Q: The target is a DUF3892 domain-containing protein from Lactococcus.

Target sequence: MEYQITHIRVSDNYVSSTDKITDVKLSSDLEYSVADIIRFINNDSRFFYTCAYSQADKVYLEAVCSANGILCLHTEANPISNDNLLSLPRF

Starting antibody Fv: VH: QVQLKQSGPGLVQPSQSLSITCTVSGFSLTSNNIHWVRQSPGKGLEWLGVIYSNGNTLYNTPFTSRLSINKDNSKSQVFFKMNSLQSNDTAIYYCARMRLSRANASAYWGQGTLVTVSA VL: DILLTQSPVILSVSPGERVSFSCRASQSVHDRVHWYQQRTNGSPRLLIKYASTLADGIPSRFSGSGSGTDFTLSINSVESEDIADYYCQQVFEPLLTFGAGTKLELK

A: All structures and binding changes here are computed by a model, not measured in the lab.

Q: What does H:N33L + L:Y50F do? H: and L: mark the heavy and light chains, each numbered sequentially, and target residues have no prefix.

A: H:N33 in CDR-H1 hydrogen-bonds to the backbone of S27, while L:Y50 in CDR-L2 only grazes L30. The mutant is far less likely to bind, by the model, which cannot place it reliably. Leucine cannot make that hydrogen bond, a plausible cause, though the two mutations are not separated.

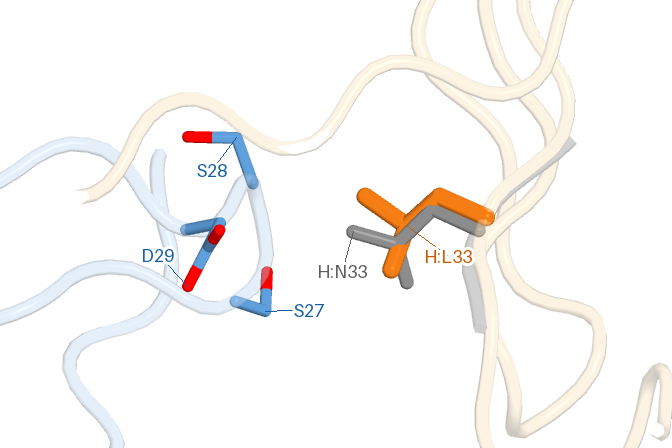
H:N33L near S27, S28 and D29, with the old side chain gray, the new one orange and target residues blue. The close-ups each come from a single predicted structure, whose polar contacts are dashed; the description keeps to bonds found in a majority of the models.

Q: And L:V91L, in CDR-L3?

A: The valine just brushes L30 and Y32. Leucine is predicted to stabilize the complex, and this mutant becomes the parent. The new side chain packs against L30, probably because one extra carbon lets it reach that hydrophobic strand residue.

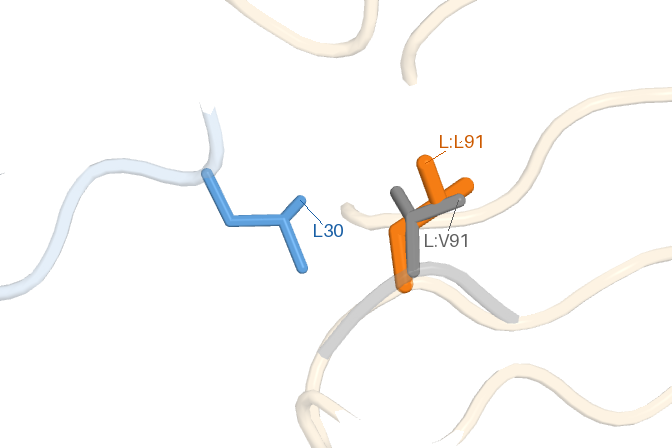
L:V91L beside the target's L30.

Q: What about H:L100D, in CDR-H3?

A: H:L100 lies against S28, D29 and L30. The mutant is far inferior by the score, and its binding mode is uncertain. Aspartate likely gives up hydrophobic packing while bringing a negative charge close to D29.

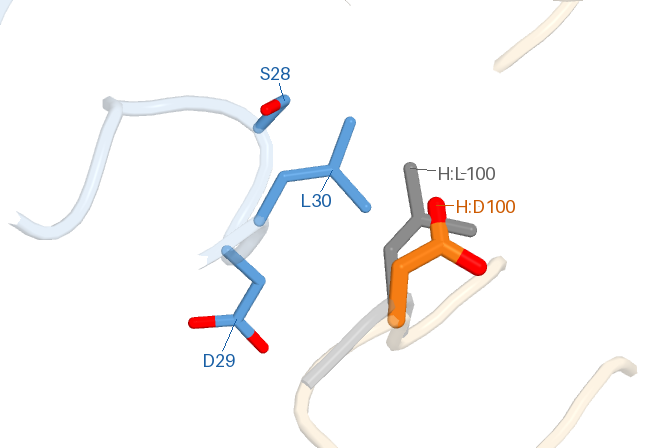
H:L100D with S28, D29 and L30.

Q: How does H:N56D fare?

A: This CDR-H2 asparagine hydrogen-bonds to Q4 and Q55. The mutant is about level with the parent by the score and is not kept. Aspartate hardly meets either glutamine, and H:N54 also loses its bond to Q55, which suggests these bonds contribute little.

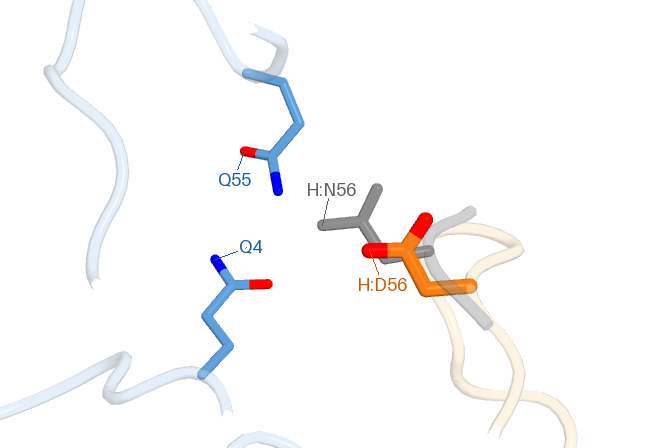
H:N56D near Q4 and Q55.

Q: What happens with L:L91F?

A: The parent's leucine packs against L30. By the model, phenylalanine makes the antibody less likely to bind, so leucine stays. The ring still meets L30, but contacts shift elsewhere: H:N33, H:R102 and L:F92 gain some, while H:Y52, H:N54 and H:N56 lose some. The ring may be too bulky to fit without moving its neighbors.

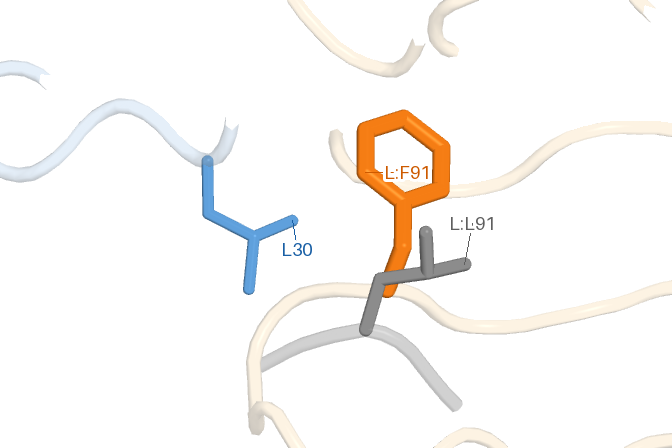
L:L91F next to the target's L30.

Q: What of L:H30Q + L:F92Y?

A: L:H30 in CDR-L1 sits at the edge of D36. L:F92 in CDR-L3 packs on F40 and hydrogen-bonds to Y32 through its own backbone. The pair is superior by the score and is carried forward.

L:Q30 now hydrogen-bonds to D36. L:Y92 keeps the old contacts, rests against D36, and adds hydrogen bonds to D36 and R39. Both seem suited to a helix that presents charged groups beside an aromatic ring, but neither can be credited alone.

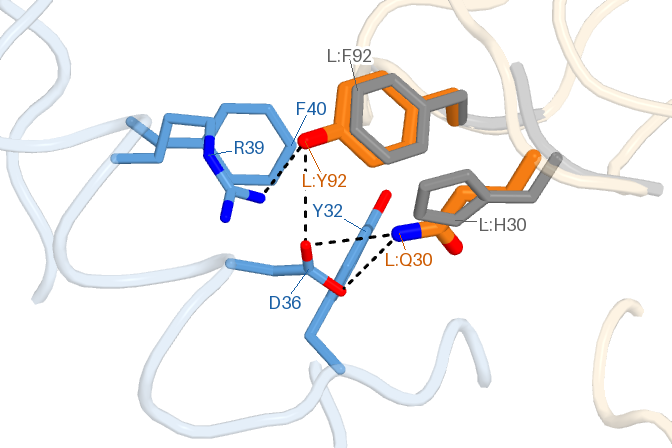
L:H30Q + L:F92Y with Y32, D36, R39 and F40.

Q: What does L:R32N change?

A: This CDR-L1 arginine hydrogen-bonds to the backbone of E31 and lies against Y32. Replacing it is predicted to destabilize the complex severely. Asparagine makes no lasting contact with the target, and the bond from L:Q30 to D36 disappears too. It is probably too short, and it lacks a positive charge to complement this acidic patch.

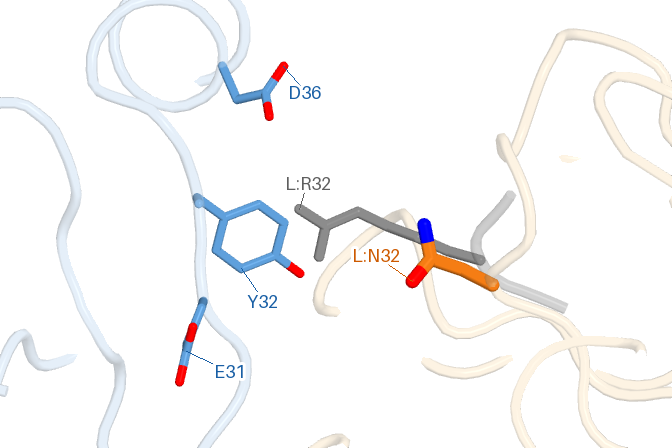
L:R32N near E31, Y32 and D36.

Q: And L:Y50W + L:P94Y?

A: L:Y50 is marginally in contact with L30, whereas L:P94 in CDR-L3 nestles among Y3, L26, Y32 and F40. By the score, the mutant is far inferior. Tryptophan still only skims L30, tyrosine retains just Y3, and CDR-H2 loses contacts with Q55. Tyrosine may be too large for proline's hydrophobic niche, although tryptophan could share the blame.

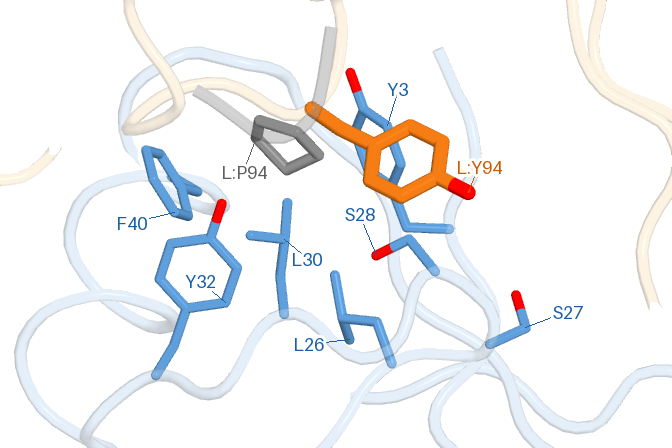
L:P94Y among Y3, L26, Y32, F40 and nearby target residues.

Q: How about H:S101Y + L:R32L?

A: In this parent, H:S101 in CDR-H3 lightly touches D29 and E31, and L:R32 holds the E31 backbone and Y32. The model finds the mutant much less likely to bind and gives no dependable arrangement for it. Losing arginine could be enough, given the result with L:R32N, so the effect of tyrosine remains unknown.

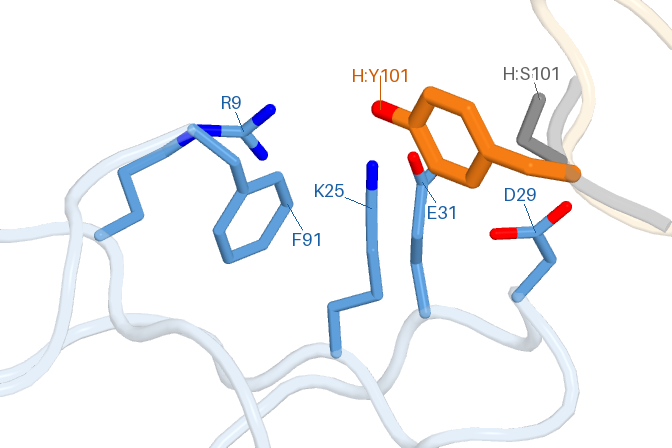
H:S101Y overlaid on the parent's pose, near the target's K25, D29 and E31.

Q: What comes of L:L91I + L:Y92K?

A: L:L91 contacts L30, and L:Y92 engages Y32, D36, R39 and F40. Together the mutations are predicted to destabilize the complex greatly, leaving its geometry unresolved. Lysine removes the ring that covers F40 and may repel R39, while isoleucine, branched like the original valine, may fit L30 poorly. Either or both could be responsible.

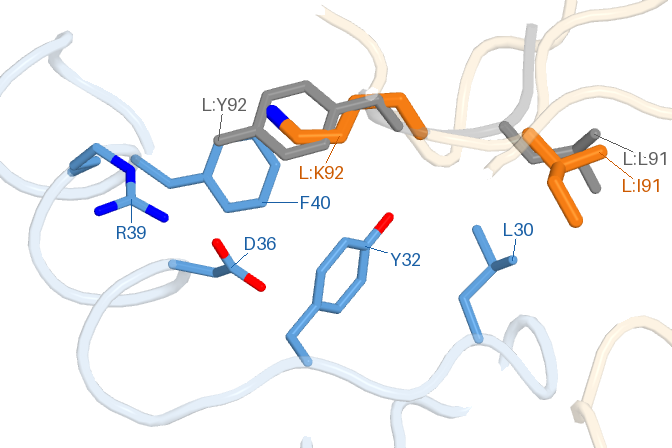
L:L91I + L:Y92K with L30, Y32, D36, R39 and F40.

Q: What does H:Y52F do?

A: This CDR-H2 tyrosine rests on the target's loop at S27 and S28. The mutant is about as likely to bind as the parent, by the model, and the parent stands. Phenylalanine covers the same serines, so the tyrosine hydroxyl appears dispensable. H:N54 and H:N56 let go of Q55 at no evident cost.

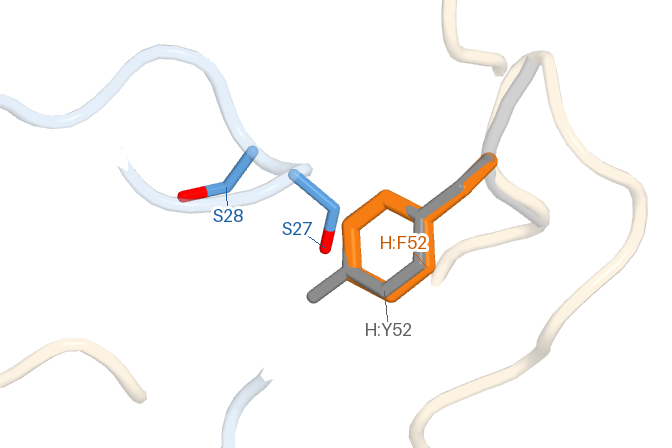
H:Y52F beside S27 and S28.

Q: And L:P94I?

A: Proline sits in the cluster of Y3, L26, Y32 and F40. Isoleucine is inferior by the score. It keeps those partners and even reaches F47, while H:N56 loses its bond to Q55, so the contacts do not readily explain the drop. Proline's rigid ring may help hold CDR-L3 in shape.

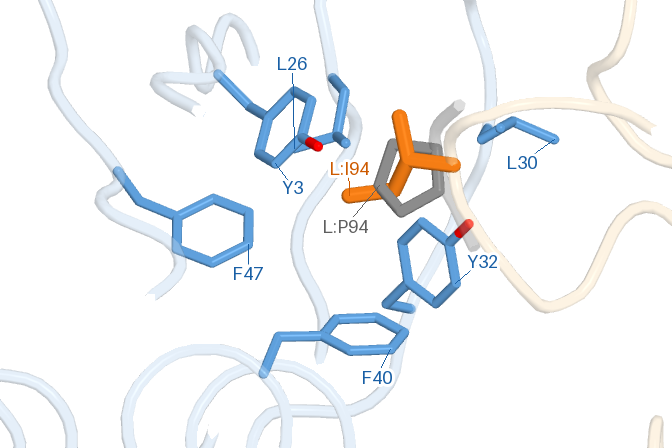
L:P94I with Y3, L26, L30, Y32, F40 and F47.

Q: What about its neighbor, with L:L95Y?

A: The leucine contacts M1, at the target's N-terminus. The mutation is predicted to leave the complex's stability essentially unchanged, and it is not adopted. Tyrosine packs on M1 as well, suggesting that this spot has room for either side chain.

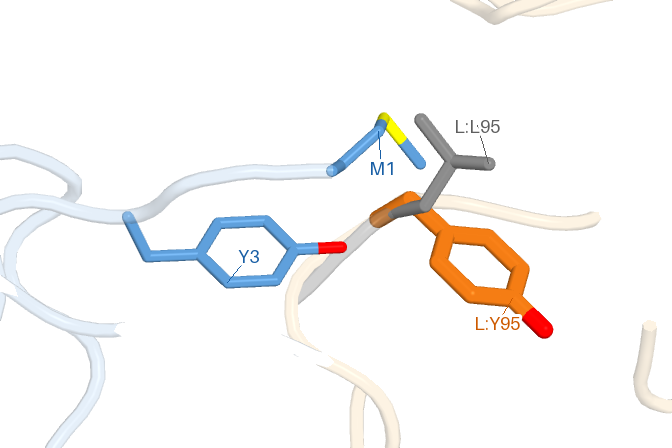
L:L95Y near M1 and Y3.

Q: How does H:L58W turn out?

A: H:L58 in CDR-H2 leans on M1 and Y3. With tryptophan, the antibody is far less likely to bind, by the model. Both contacts persist, H:L100 and H:S101 gain backbone hydrogen bonds to D29, and CDR-H2 loses contacts with Q55. Similar Q55 losses are tolerated in other mutants, so the contacts leave this result unexplained. Crowding by the large ring is one possibility.

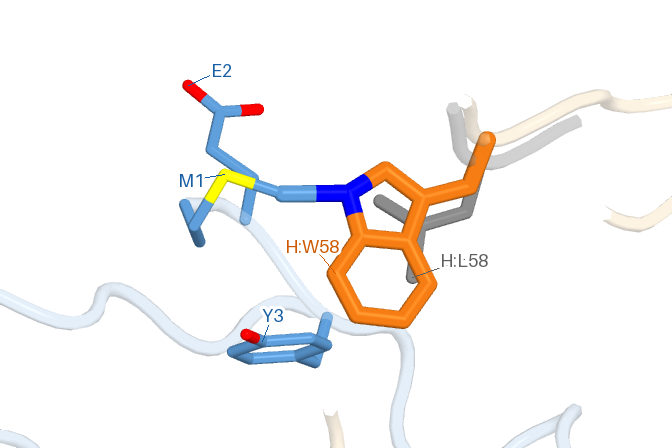
H:L58W with M1, E2 and Y3.

Q: What happens with L:R32K + L:E93D?

A: L:R32 contacts the E31 backbone and Y32, and L:E93 in CDR-L3 brushes L30, Y32 and F40. The score shows no real difference, so the parent is retained. Lysine keeps the bond to E31 but not the packing on Y32, and aspartate stays peripheral. L:P94 slips off L26, and H:N56 off Q55. Compared with asparagine, lysine suggests that length and positive charge are what L:32 needs.

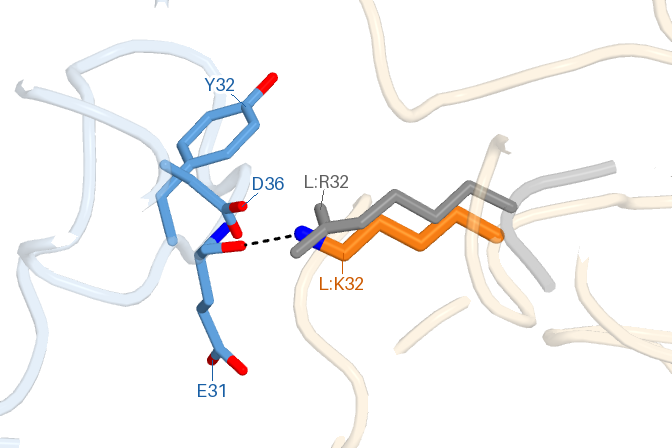
L:R32K near E31, Y32 and D36.

Q: And H:Y52Q + L:L91E?

A: H:Y52 covers S27 and S28, and L:L91 meets L30. A large destabilization of the complex is predicted, with no trustworthy placement of the antibody. Pressing a charged glutamate against hydrophobic L30 is a likely cause, but glutamine's part cannot be isolated.

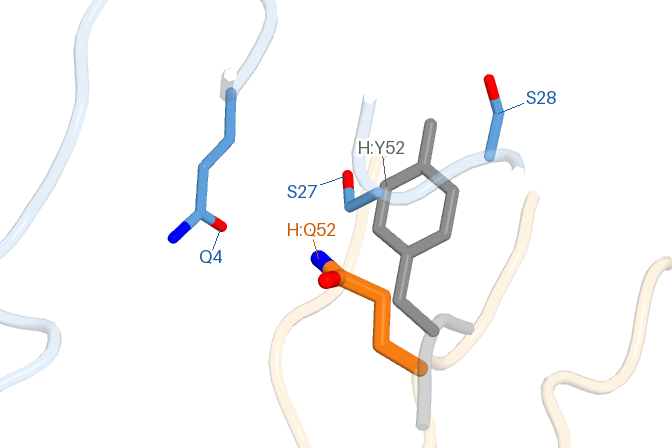
H:Y52Q overlaid on the parent's pose, near Q4, S27 and S28.

Q: What of H:R102A + L:P94G?

A: H:R102 in CDR-H3 has only a glancing contact with E31, while L:P94 fills the hydrophobic cluster. This mutant is far inferior by the score, and the model settles on no clear complex. Glycine would empty that niche and loosen the loop, and alanine removes a positive charge near E31. Both may contribute.

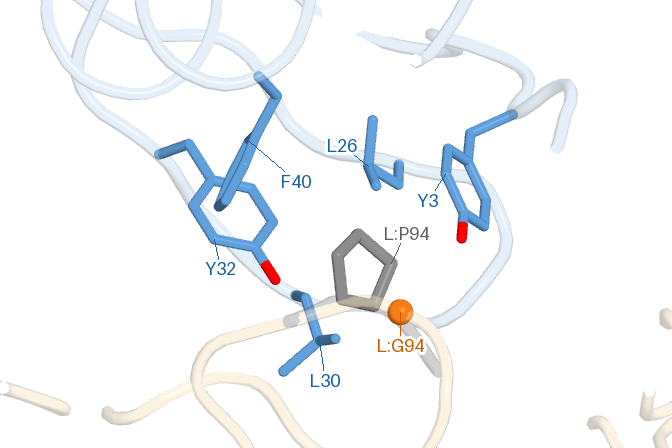
L:P94G overlaid on the parent's pose, with Y3, L26, L30, Y32 and F40.

Q: What does H:Y52S do?

A: The tyrosine ring lies across S27 and S28. Serine makes the antibody more likely to bind, by the model, and this mutant becomes the parent. H:S52 packs against S27 and hydrogen-bonds to its backbone. H:N33 gains a bond to the S28 backbone, and H:N56 bonds to S27 and packs on Q4. The bonds from H:N56 to Q4 and Q55, and from H:N54 to Q55, are lost. A small polar residue probably lets the heavy chain settle around this loop in a way neither tyrosine nor phenylalanine allows.

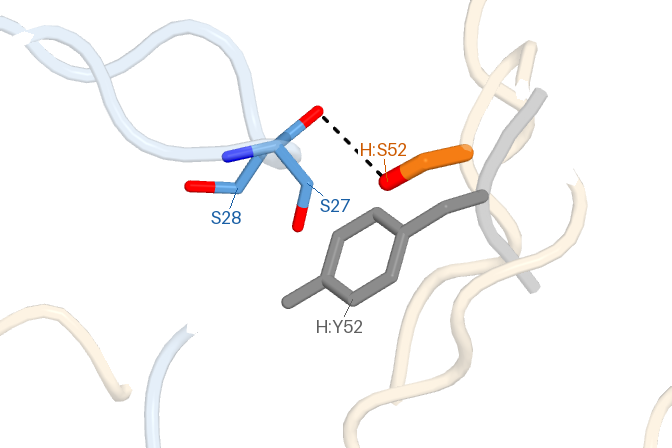
H:Y52S beside S27 and S28.

Q: Which design is best overall?

A: It is the one carrying H:Y52S + L:H30Q + L:V91L + L:F92Y. It is far superior to the starting antibody by the score, and its interface is predicted with confidence.

Final sequence: VH: QVQLKQSGPGLVQPSQSLSITCTVSGFSLTSNNIHWVRQSPGKGLEWLGVISSNGNTLYNTPFTSRLSINKDNSKSQVFFKMNSLQSNDTAIYYCARMRLSRANASAYWGQGTLVTVSA VL: DILLTQSPVILSVSPGERVSFSCRASQSVQDRVHWYQQRTNGSPRLLIKYASTLADGIPSRFSGSGSGTDFTLSINSVESEDIADYYCQQLYEPLLTFGAGTKLELK

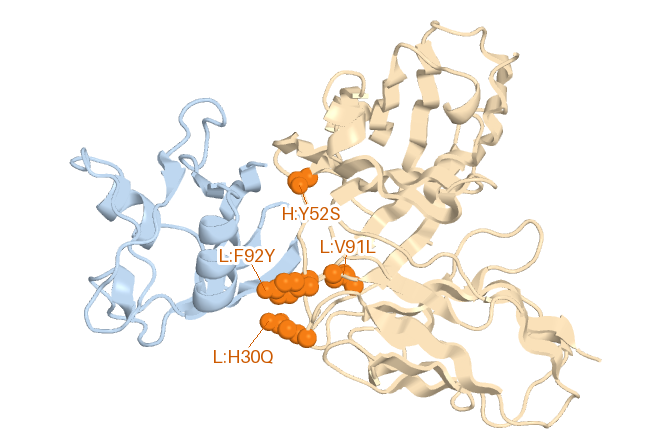
The whole final complex, with the target pale blue, the antibody pale orange and the side chains that differ from the start as orange spheres.

Q: What does this target want from a binder?

A: The predictions favor hydrophobic side chains of the right size on its nonpolar surface: leucine at L:91 and H:100 against L30, leucine at H:58 against Y3, and proline at L:94 among Y3, L26, Y32 and F40.

They also favor hydrogen bonds to the exposed backbone from S27 to Y32. H:N33 and a small H:S52 hold the loop, the CDR-H3 backbone meets D29 and E31, and a long, positively charged residue at L:32 reaches E31. In the final model, that arginine also forms a salt bridge with D36. On the helix, L:Q30 and L:Y92 are favored as a pair, supplying polar partners for D36 and R39 and a ring for F40.

The predictions argue against aspartate at H:100, a short neutral residue at L:32, bulky rings at L:91 or H:58, and replacing L:P94. L:95 accepts leucine or tyrosine, and contacts with Q55 appear expendable.